# An antibody Fv against ribosomal protein uL24

The target is large ribosomal subunit protein uL24 from Thermococcus kodakarensis.

Target sequence: MKLDMKQPRKQRKFLYNAPLHLRGKIMSAPLSKELREKYGVRNLPIRVGDKVKVMRGDFKGVEGKVVEVDLRRYRIHVEGVTHKKTDGTEVFYPLHPSNVMIVELNLEDEKREKIIERRAA

Starting Fv, with each chain numbered sequentially: VH: QVQLVQSGAEVKKPGASVKVSCKAFGYTFTRAYTHWVRQAPGQGLEWVGWIRPLDGNTRYAQKFQGRVTMTRDTSISTAYMELSRLRSDDTAVYYCAREAWKNLGRLDSWGQGTMVTVSS VL: DIQMTQSPSSVSASVGDRVTIACQASQYINDYLNWYQQRPGKAPQLLIYKASNLQSGVPSRFSGSGSGTDFTLTINSLQPEDFATYYCQQYKSLPTTFGGGTKLEIK

A model of the two together, with the target as the first chain:
Amino acid sequence: MKLDMKQPRKQRKFLYNAPLHLRGKIMSAPLSKELREKYGVRNLPIRVGDKVKVMRGDFKGVEGKVVEVDLRRYRIHVEGVTHKKTDGTEVFYPLHPSNVMIVELNLEDEKREKIIERRAA
Amino acid sequence: QVQLVQSGAEVKKPGASVKVSCKAFGYTFTRAYTHWVRQAPGQGLEWVGWIRPLDGNTRYAQKFQGRVTMTRDTSISTAYMELSRLRSDDTAVYYCAREAWKNLGRLDSWGQGTMVTVSS
Amino acid sequence: DIQMTQSPSSVSASVGDRVTIACQASQYINDYLNWYQQRPGKAPQLLIYKASNLQSGVPSRFSGSGSGTDFTLTINSLQPEDFATYYCQQYKSLPTTFGGGTKLEIK
């Protein structure tokens, strides 16, 4: 599902009010070229356990596994994408899915394989 | 358990064609790639190509482009490789191998091999 | 195409020995490198995937290391069943390519 950038006020309202199941679809990221060729799909909802590459921002180029998907804030947490607070505590730097690319899929859940198979067919 | 069973040995004359089959057991045939790799007697391994059984998409090594055709029949979980205009240097054991979606990059299950002998 | 060069092409060793086999890629392949074992008359079998990960069921005397262009397969304390030919394979890009093989023979 793509958000229409031509009407930003409607877009913000849609995101604020979206139910949780739809937020999962919104939390999609593009697949790498290799994965697109291998699986025949261009993007998928991000899941915990996927490996992603950060494509923009201070962490550009960092690869790591997704450890959390926050549907309330539209953010993900990725291994190795952290910053230190002033007290020395390391916390995840939350990333928006639009800034990452999936480079490895977690296919432990057979339901995900079935979805890919249907979309690629 | 995962198993790939290939058709039997073949003897061919130069200029003929050969079609080798590879039947898959114990996994979802459409959730993988089927590779073909050959090995001439006393030589190393040479990749021929792959087919994606889900949609029949193929990729061939440039050396075989124009002479090889890979197909599949998903109803019987079987992949095929046909090599045409055979030459004596096509004499080799031809293997099929699985690259599963869950384990990209790995050829983790191989068929027993099919000897193709090309002699005049 | 990425060329894979294995060395040595053959090695003679005794049971109990430690053997190392090298594999060099003509281009950077990160860790997209597998190792296979092929016993005479048999199909290849996967030993190591992604440079250093042991395939399920493979004895711990096998190990892999390296990244970039230079890779090593090590066999500690050779057993009689380890006398075979070993191949590396890069899967960074198509066409996927194999090394020329290293034949491990009984001394």

All structures and binding outcomes here are computed predictions, not measurements.

## The heavy-chain loops around target K38 and Y39

As far as binding the target goes, heavy L104M is predicted to be highly beneficial. In CDR-H3, the leucine rests against target K38 and Y39, whereas the methionine lies against K38 and L35. Heavy W50 also comes to meet target K38, heavy K102 reaches target L107, and light Y32 hydrogen-bonds to target E104, although heavy R52 loses its bond to the backbone of target E37. The flexible, unbranched side chain may help this version of the interface settle. This design becomes the template, the best so far and the basis for further substitutions.

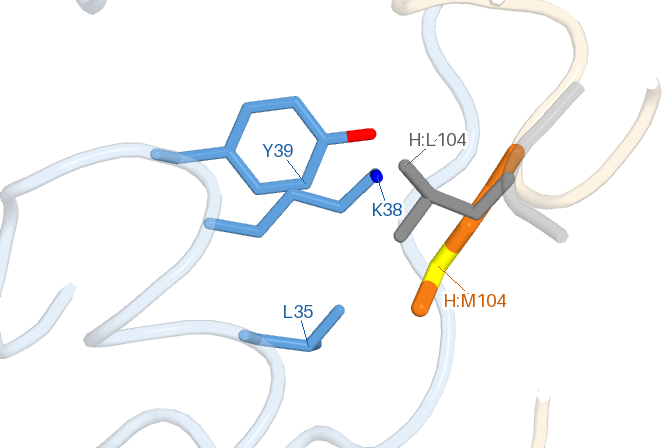
Heavy L104M beside target L35, K38 and Y39, with the old side chain gray, the new one orange and target residues blue. In every panel, a dashed line is a polar contact in that particular model; some don't hold up in repeat predictions, and the text doesn't count them.

With heavy R52D in place, the binder is expected to hold the target far more loosely. The CDR-H2 arginine hydrogen-bonds to the backbone of target K38, but the aspartate design cannot be placed reliably on the target. A plausible reason is that a carboxylate cannot donate a hydrogen bond to a backbone carbonyl and may be repelled by target E37. The template keeps its arginine.

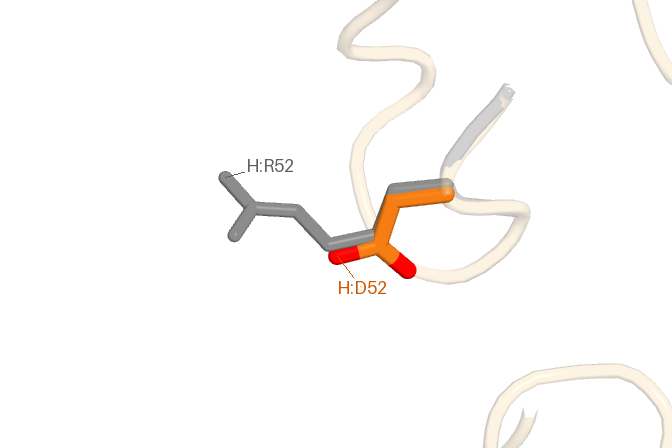
Heavy R52D, with the old binder laid onto the new pose and no target residue close enough to draw.

In the heavy R52N design, modelled binding is about as strong as in the template. Asparagine only grazes target K38, and heavy W50 and M104 lose their packing against that lysine. Set beside the similarly sized aspartate, this suggests that position 52 tolerates a shorter side chain much better than a negative charge. The template is unchanged.

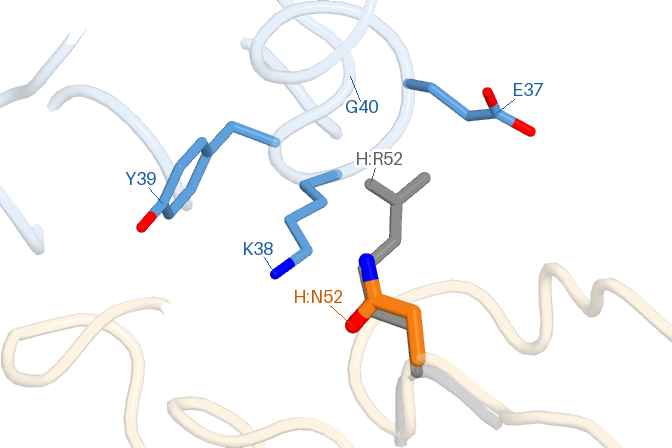
Heavy R52N beside target E37, K38, Y39 and G40.

For heavy W50E, predicted binding is roughly steady. The CDR-H2 tryptophan leans on target K38, while the glutamate finds no lasting partner. The ring's contact therefore seems to contribute little at this stage, despite its size. The substitution is not carried forward.

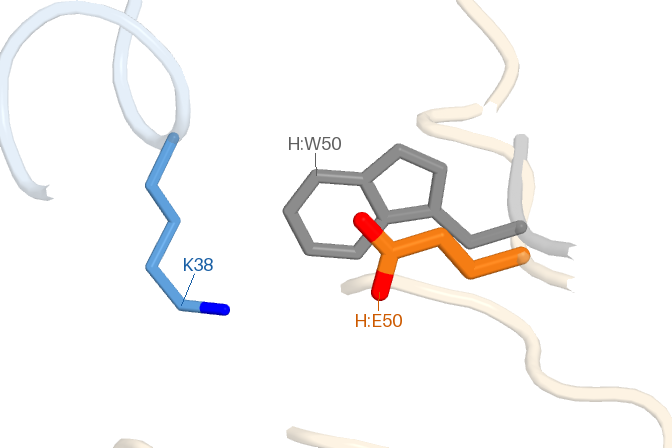
Heavy W50E beside target K38.

Heavy Y33L is predicted to improve binding greatly over the template. The CDR-H1 tyrosine packs against target K38 and hydrogen-bonds to its backbone, and leucine keeps only the packing. The neighbours rearrange: heavy W50 moves from target K38 to E37, and heavy R52 shifts its backbone bond the same way while settling against target Y39. A smaller nonpolar side chain may give them room for a fit that outweighs the lost hydrogen bond. This design is the new template.

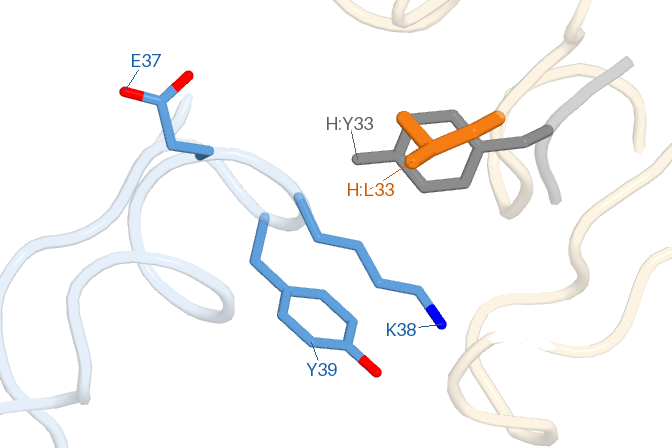
Heavy Y33L beside target E37, K38 and Y39.

## CDR-H3 and the surrounding loops

Where binding is concerned, heavy M104T is computed to be detrimental. The template's methionine reaches target L35, but threonine merely brushes target K38 and Y39. Heavy K102 also loses its salt bridge to target E113 and its bond to the backbone of target L107, and new contacts between heavy W101 and target K38 apparently do not compensate. Threonine is probably too short and polar for this site, so methionine stays.

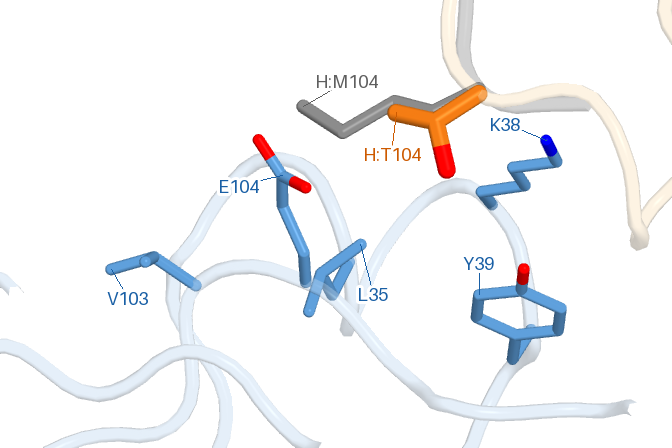
Heavy M104T among target L35, K38, Y39, V103 and E104.

Once heavy W101L is introduced, the binder is predicted to bind more loosely. The tryptophan spans target Y39 and a second helix, where it covers target E113, I116 and E117. Leucine keeps the backbone hydrogen bond to target Y39 and packs against K38 and Y39, but no longer reaches that second helix. A hydrophobic side chain alone seems insufficient without the breadth of the indole ring. The template retains tryptophan.

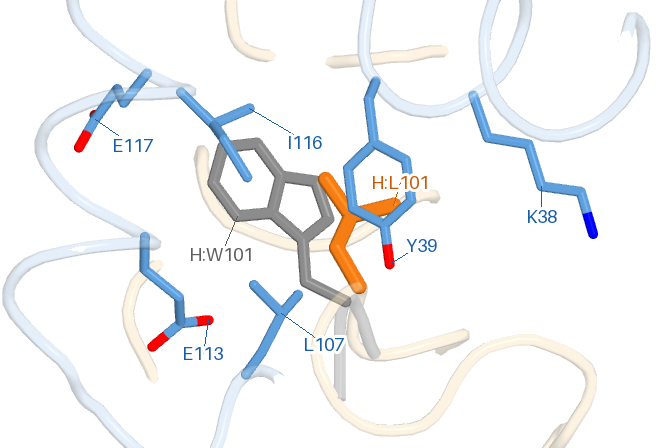
Heavy W101L among target K38, Y39, E113, I116 and E117.

In the design combining heavy R52N/A100T/R106E with light P95S, modelled binding is weaker than in the template. Heavy N52 bonds to the backbone of target K38, replacing arginine's contacts with target E37 and Y39. Heavy T100 preserves alanine's backbone bond to target K38, and neither heavy 106 nor light 95 has a steady target contact before or after. Some contacts even appear elsewhere, so the contacts do not explain the decline. None of these substitutions is kept.

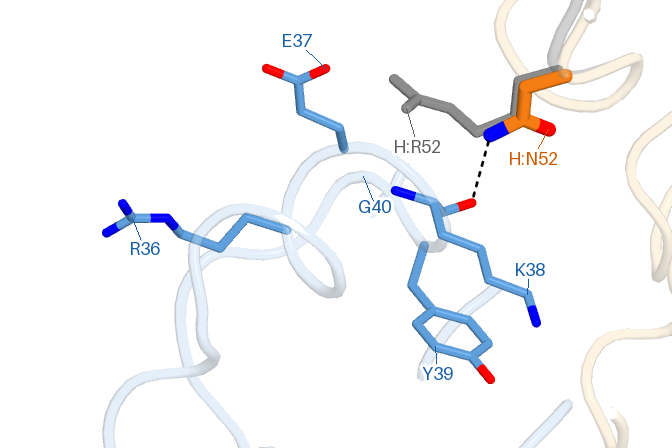
Heavy R52N beside target R36, E37, K38, Y39 and G40.

For heavy W50D/W101F/K102M with light N30R, predicted binding is far lower. No dependable pose emerges, so only the former contacts can be read. Heavy W50 rests on target E37, heavy W101 bridges the helices, heavy K102 forms a salt bridge with target E113, and light N30 skims target K51 and E63. Shrinking the ring, removing the positive charge and placing an acid near target E37 could each hurt, but their effects cannot be separated. The template stands.

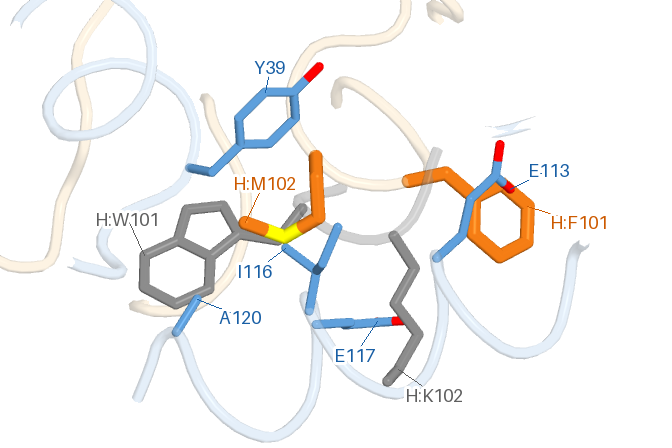
Heavy W101F/K102M near target Y39, E113, I116, E117 and A120, with the old binder laid onto the new pose.

## The rim at CDR-L3 and CDR-H2

Relative to the template, light K92E is expected to be about neutral for binding. Both lysine and glutamate make only glancing contact with target E34. Elsewhere, heavy W50 and M104 gain packing against target K38, while light Y32 loses its bond to target E104. Tolerance of a charge reversal suggests that this CDR-L3 position forms no important ion pair. The substitution is set aside.

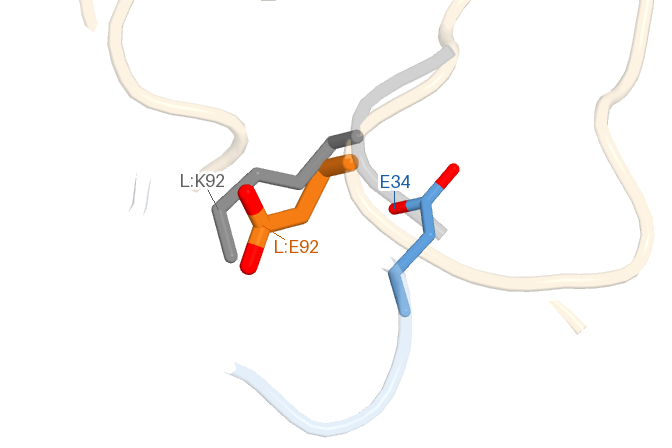
Light K92E beside target E34.

As for binding the target, heavy P53N/D55T/N57K with light K92D is predicted to be beneficial. Heavy T55 packs against target A120, which the aspartate hardly reaches. Heavy 53 and 57 have no steady target contact in either form, and light 92 still only grazes target E34. Heavy W50, R52 and M104 all gain contact with target K38, though heavy A100 and light Y32 lose hydrogen bonds. Threonine's methyl group suits an alanine neighbour, and a less negative CDR-H2 may suit this glutamate-rich surface, but no single substitution can take the credit. The whole set enters the template.

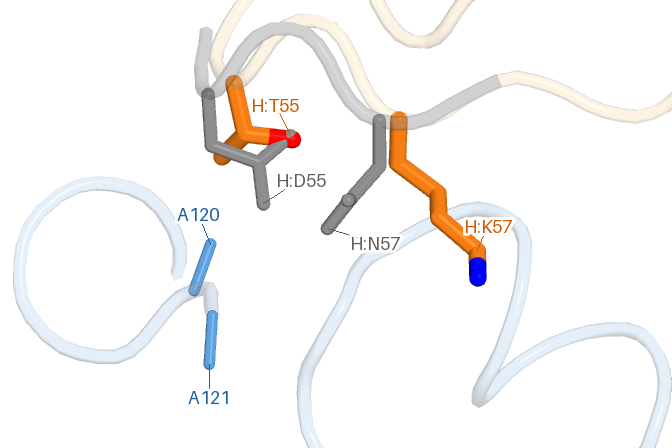
Heavy D55T/N57K near target A120 and A121.

## The contacts along target E37 to Y39

With heavy L33F/R52N/M104I and light N30S in place, the binder is expected to hold the target more loosely. Heavy F33 adds target Y39 to leucine's contact with target K38, and heavy I104 touches both, as methionine does. Heavy N52 keeps the backbone bond to target K38 but gives up E37 and Y39. Light S30 loses asparagine's hydrogen bond to target E63, and heavy W101 and K102 lose contacts with target E113 and L107, respectively. These scattered losses may add up, although no one substitution can be blamed. The template is retained.

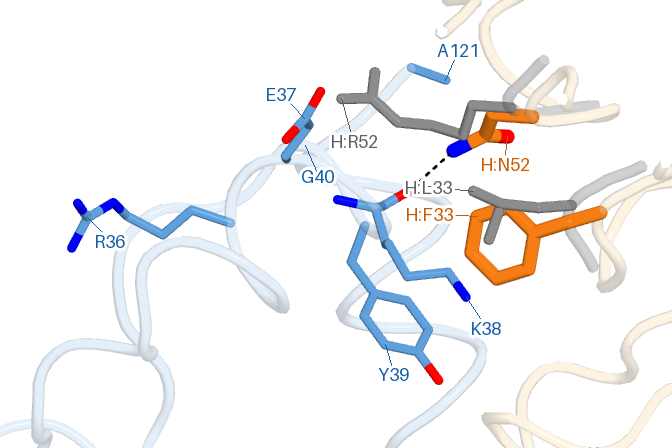
Heavy L33F/R52N near target E37, K38, Y39 and A121.

In the heavy M104L design, computed binding is about as strong as in the template. Both side chains lie against target K38 and Y39, and losses elsewhere, including the bond from light N30 to target E63, seem to cost little. Methionine's large predicted advantage in the starting Fv thus appears to depend on its surroundings, which have since changed. The template keeps methionine.

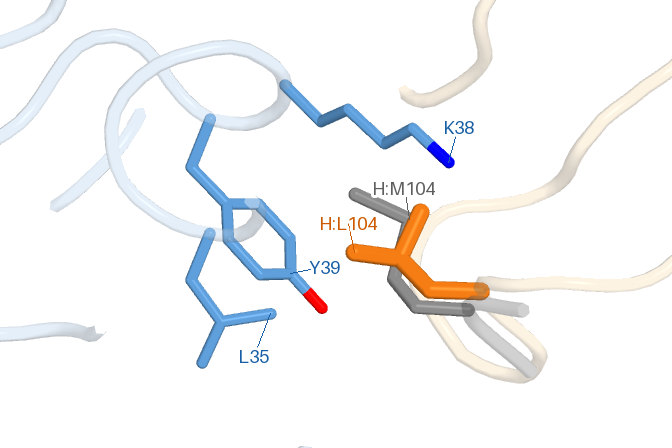
Heavy M104L beside target L35, K38 and Y39.

For heavy R52N alone on this template, predicted binding is essentially steady. Asparagine reproduces arginine's hydrogen bonds to the backbone of target E37 and K38, without the packing against Y39. Heavy K57 gains contact with target E37, while heavy T55 leaves target A120. Hydrogen-bond donation appears to matter more here than positive charge, and R52N by itself is unlikely to explain the declines in the combined designs. The template is unchanged.

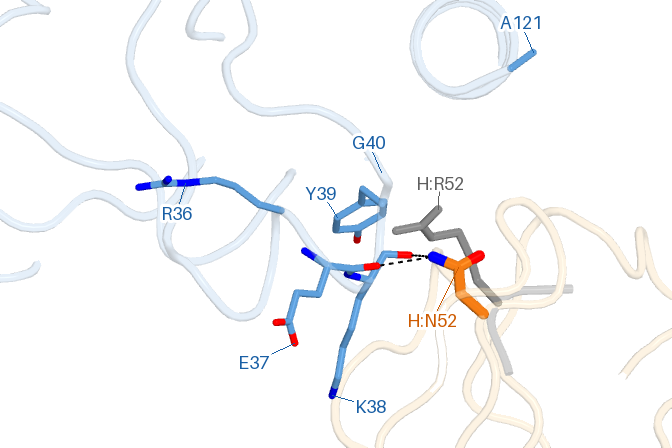
Heavy R52N near target R36, E37, K38, Y39, G40 and A121.

## The whole interface

The best design carries heavy Y33L/P53N/D55T/N57K/L104M and light K92D. It is predicted to bind far better than the starting Fv, and its interface is modelled with confidence.

Its sequence: VH: QVQLVQSGAEVKKPGASVKVSCKAFGYTFTRALTHWVRQAPGQGLEWVGWIRNLTGKTRYAQKFQGRVTMTRDTSISTAYMELSRLRSDDTAVYYCAREAWKNMGRLDSWGQGTMVTVSS VL: DIQMTQSPSSVSASVGDRVTIACQASQYINDYLNWYQQRPGKAPQLLIYKASNLQSGVPSRFSGSGSGTDFTLTINSLQPEDFATYYCQQYDSLPTTFGGGTKLEIK

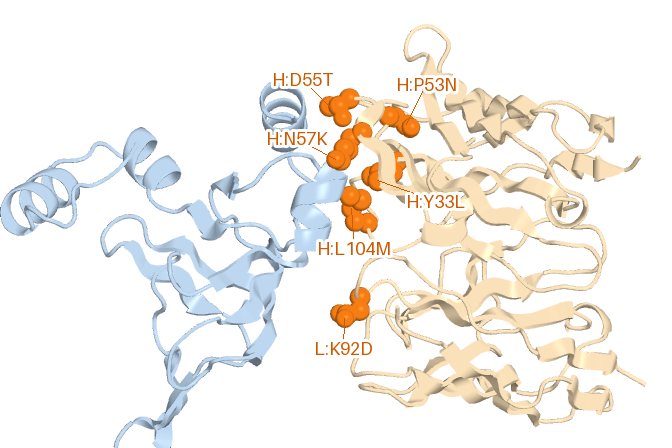
The whole final complex, with the target pale blue, the binder pale orange and the side chains that differ from the start as orange spheres.

The predictions favor a binder that surrounds target K38 and Y39 while reaching the helix bearing target E113, I116 and E117. A broad aromatic side chain, tryptophan, at heavy 101 links these patches. Around target K38, they favor leucine over tyrosine at heavy 33, methionine at heavy 104 (leucine also serves in the final setting), and a hydrogen-bond donor, arginine or asparagine, at heavy 52. Threonine at heavy 55 is favored only as part of its group of substitutions.

Complementary charges complete the modelled interface, though none is tested alone. Heavy R31 pairs with target E110, E113 and E117, heavy K102 with target E113, heavy R59 with target E37, heavy E99 with target K38, and light K50 with target E104. Heavy 50 and light 92 each tolerate glutamate where it is tried. The predictions argue against aspartate at heavy 52, a short polar side chain at heavy 104, and a smaller replacement for heavy W101.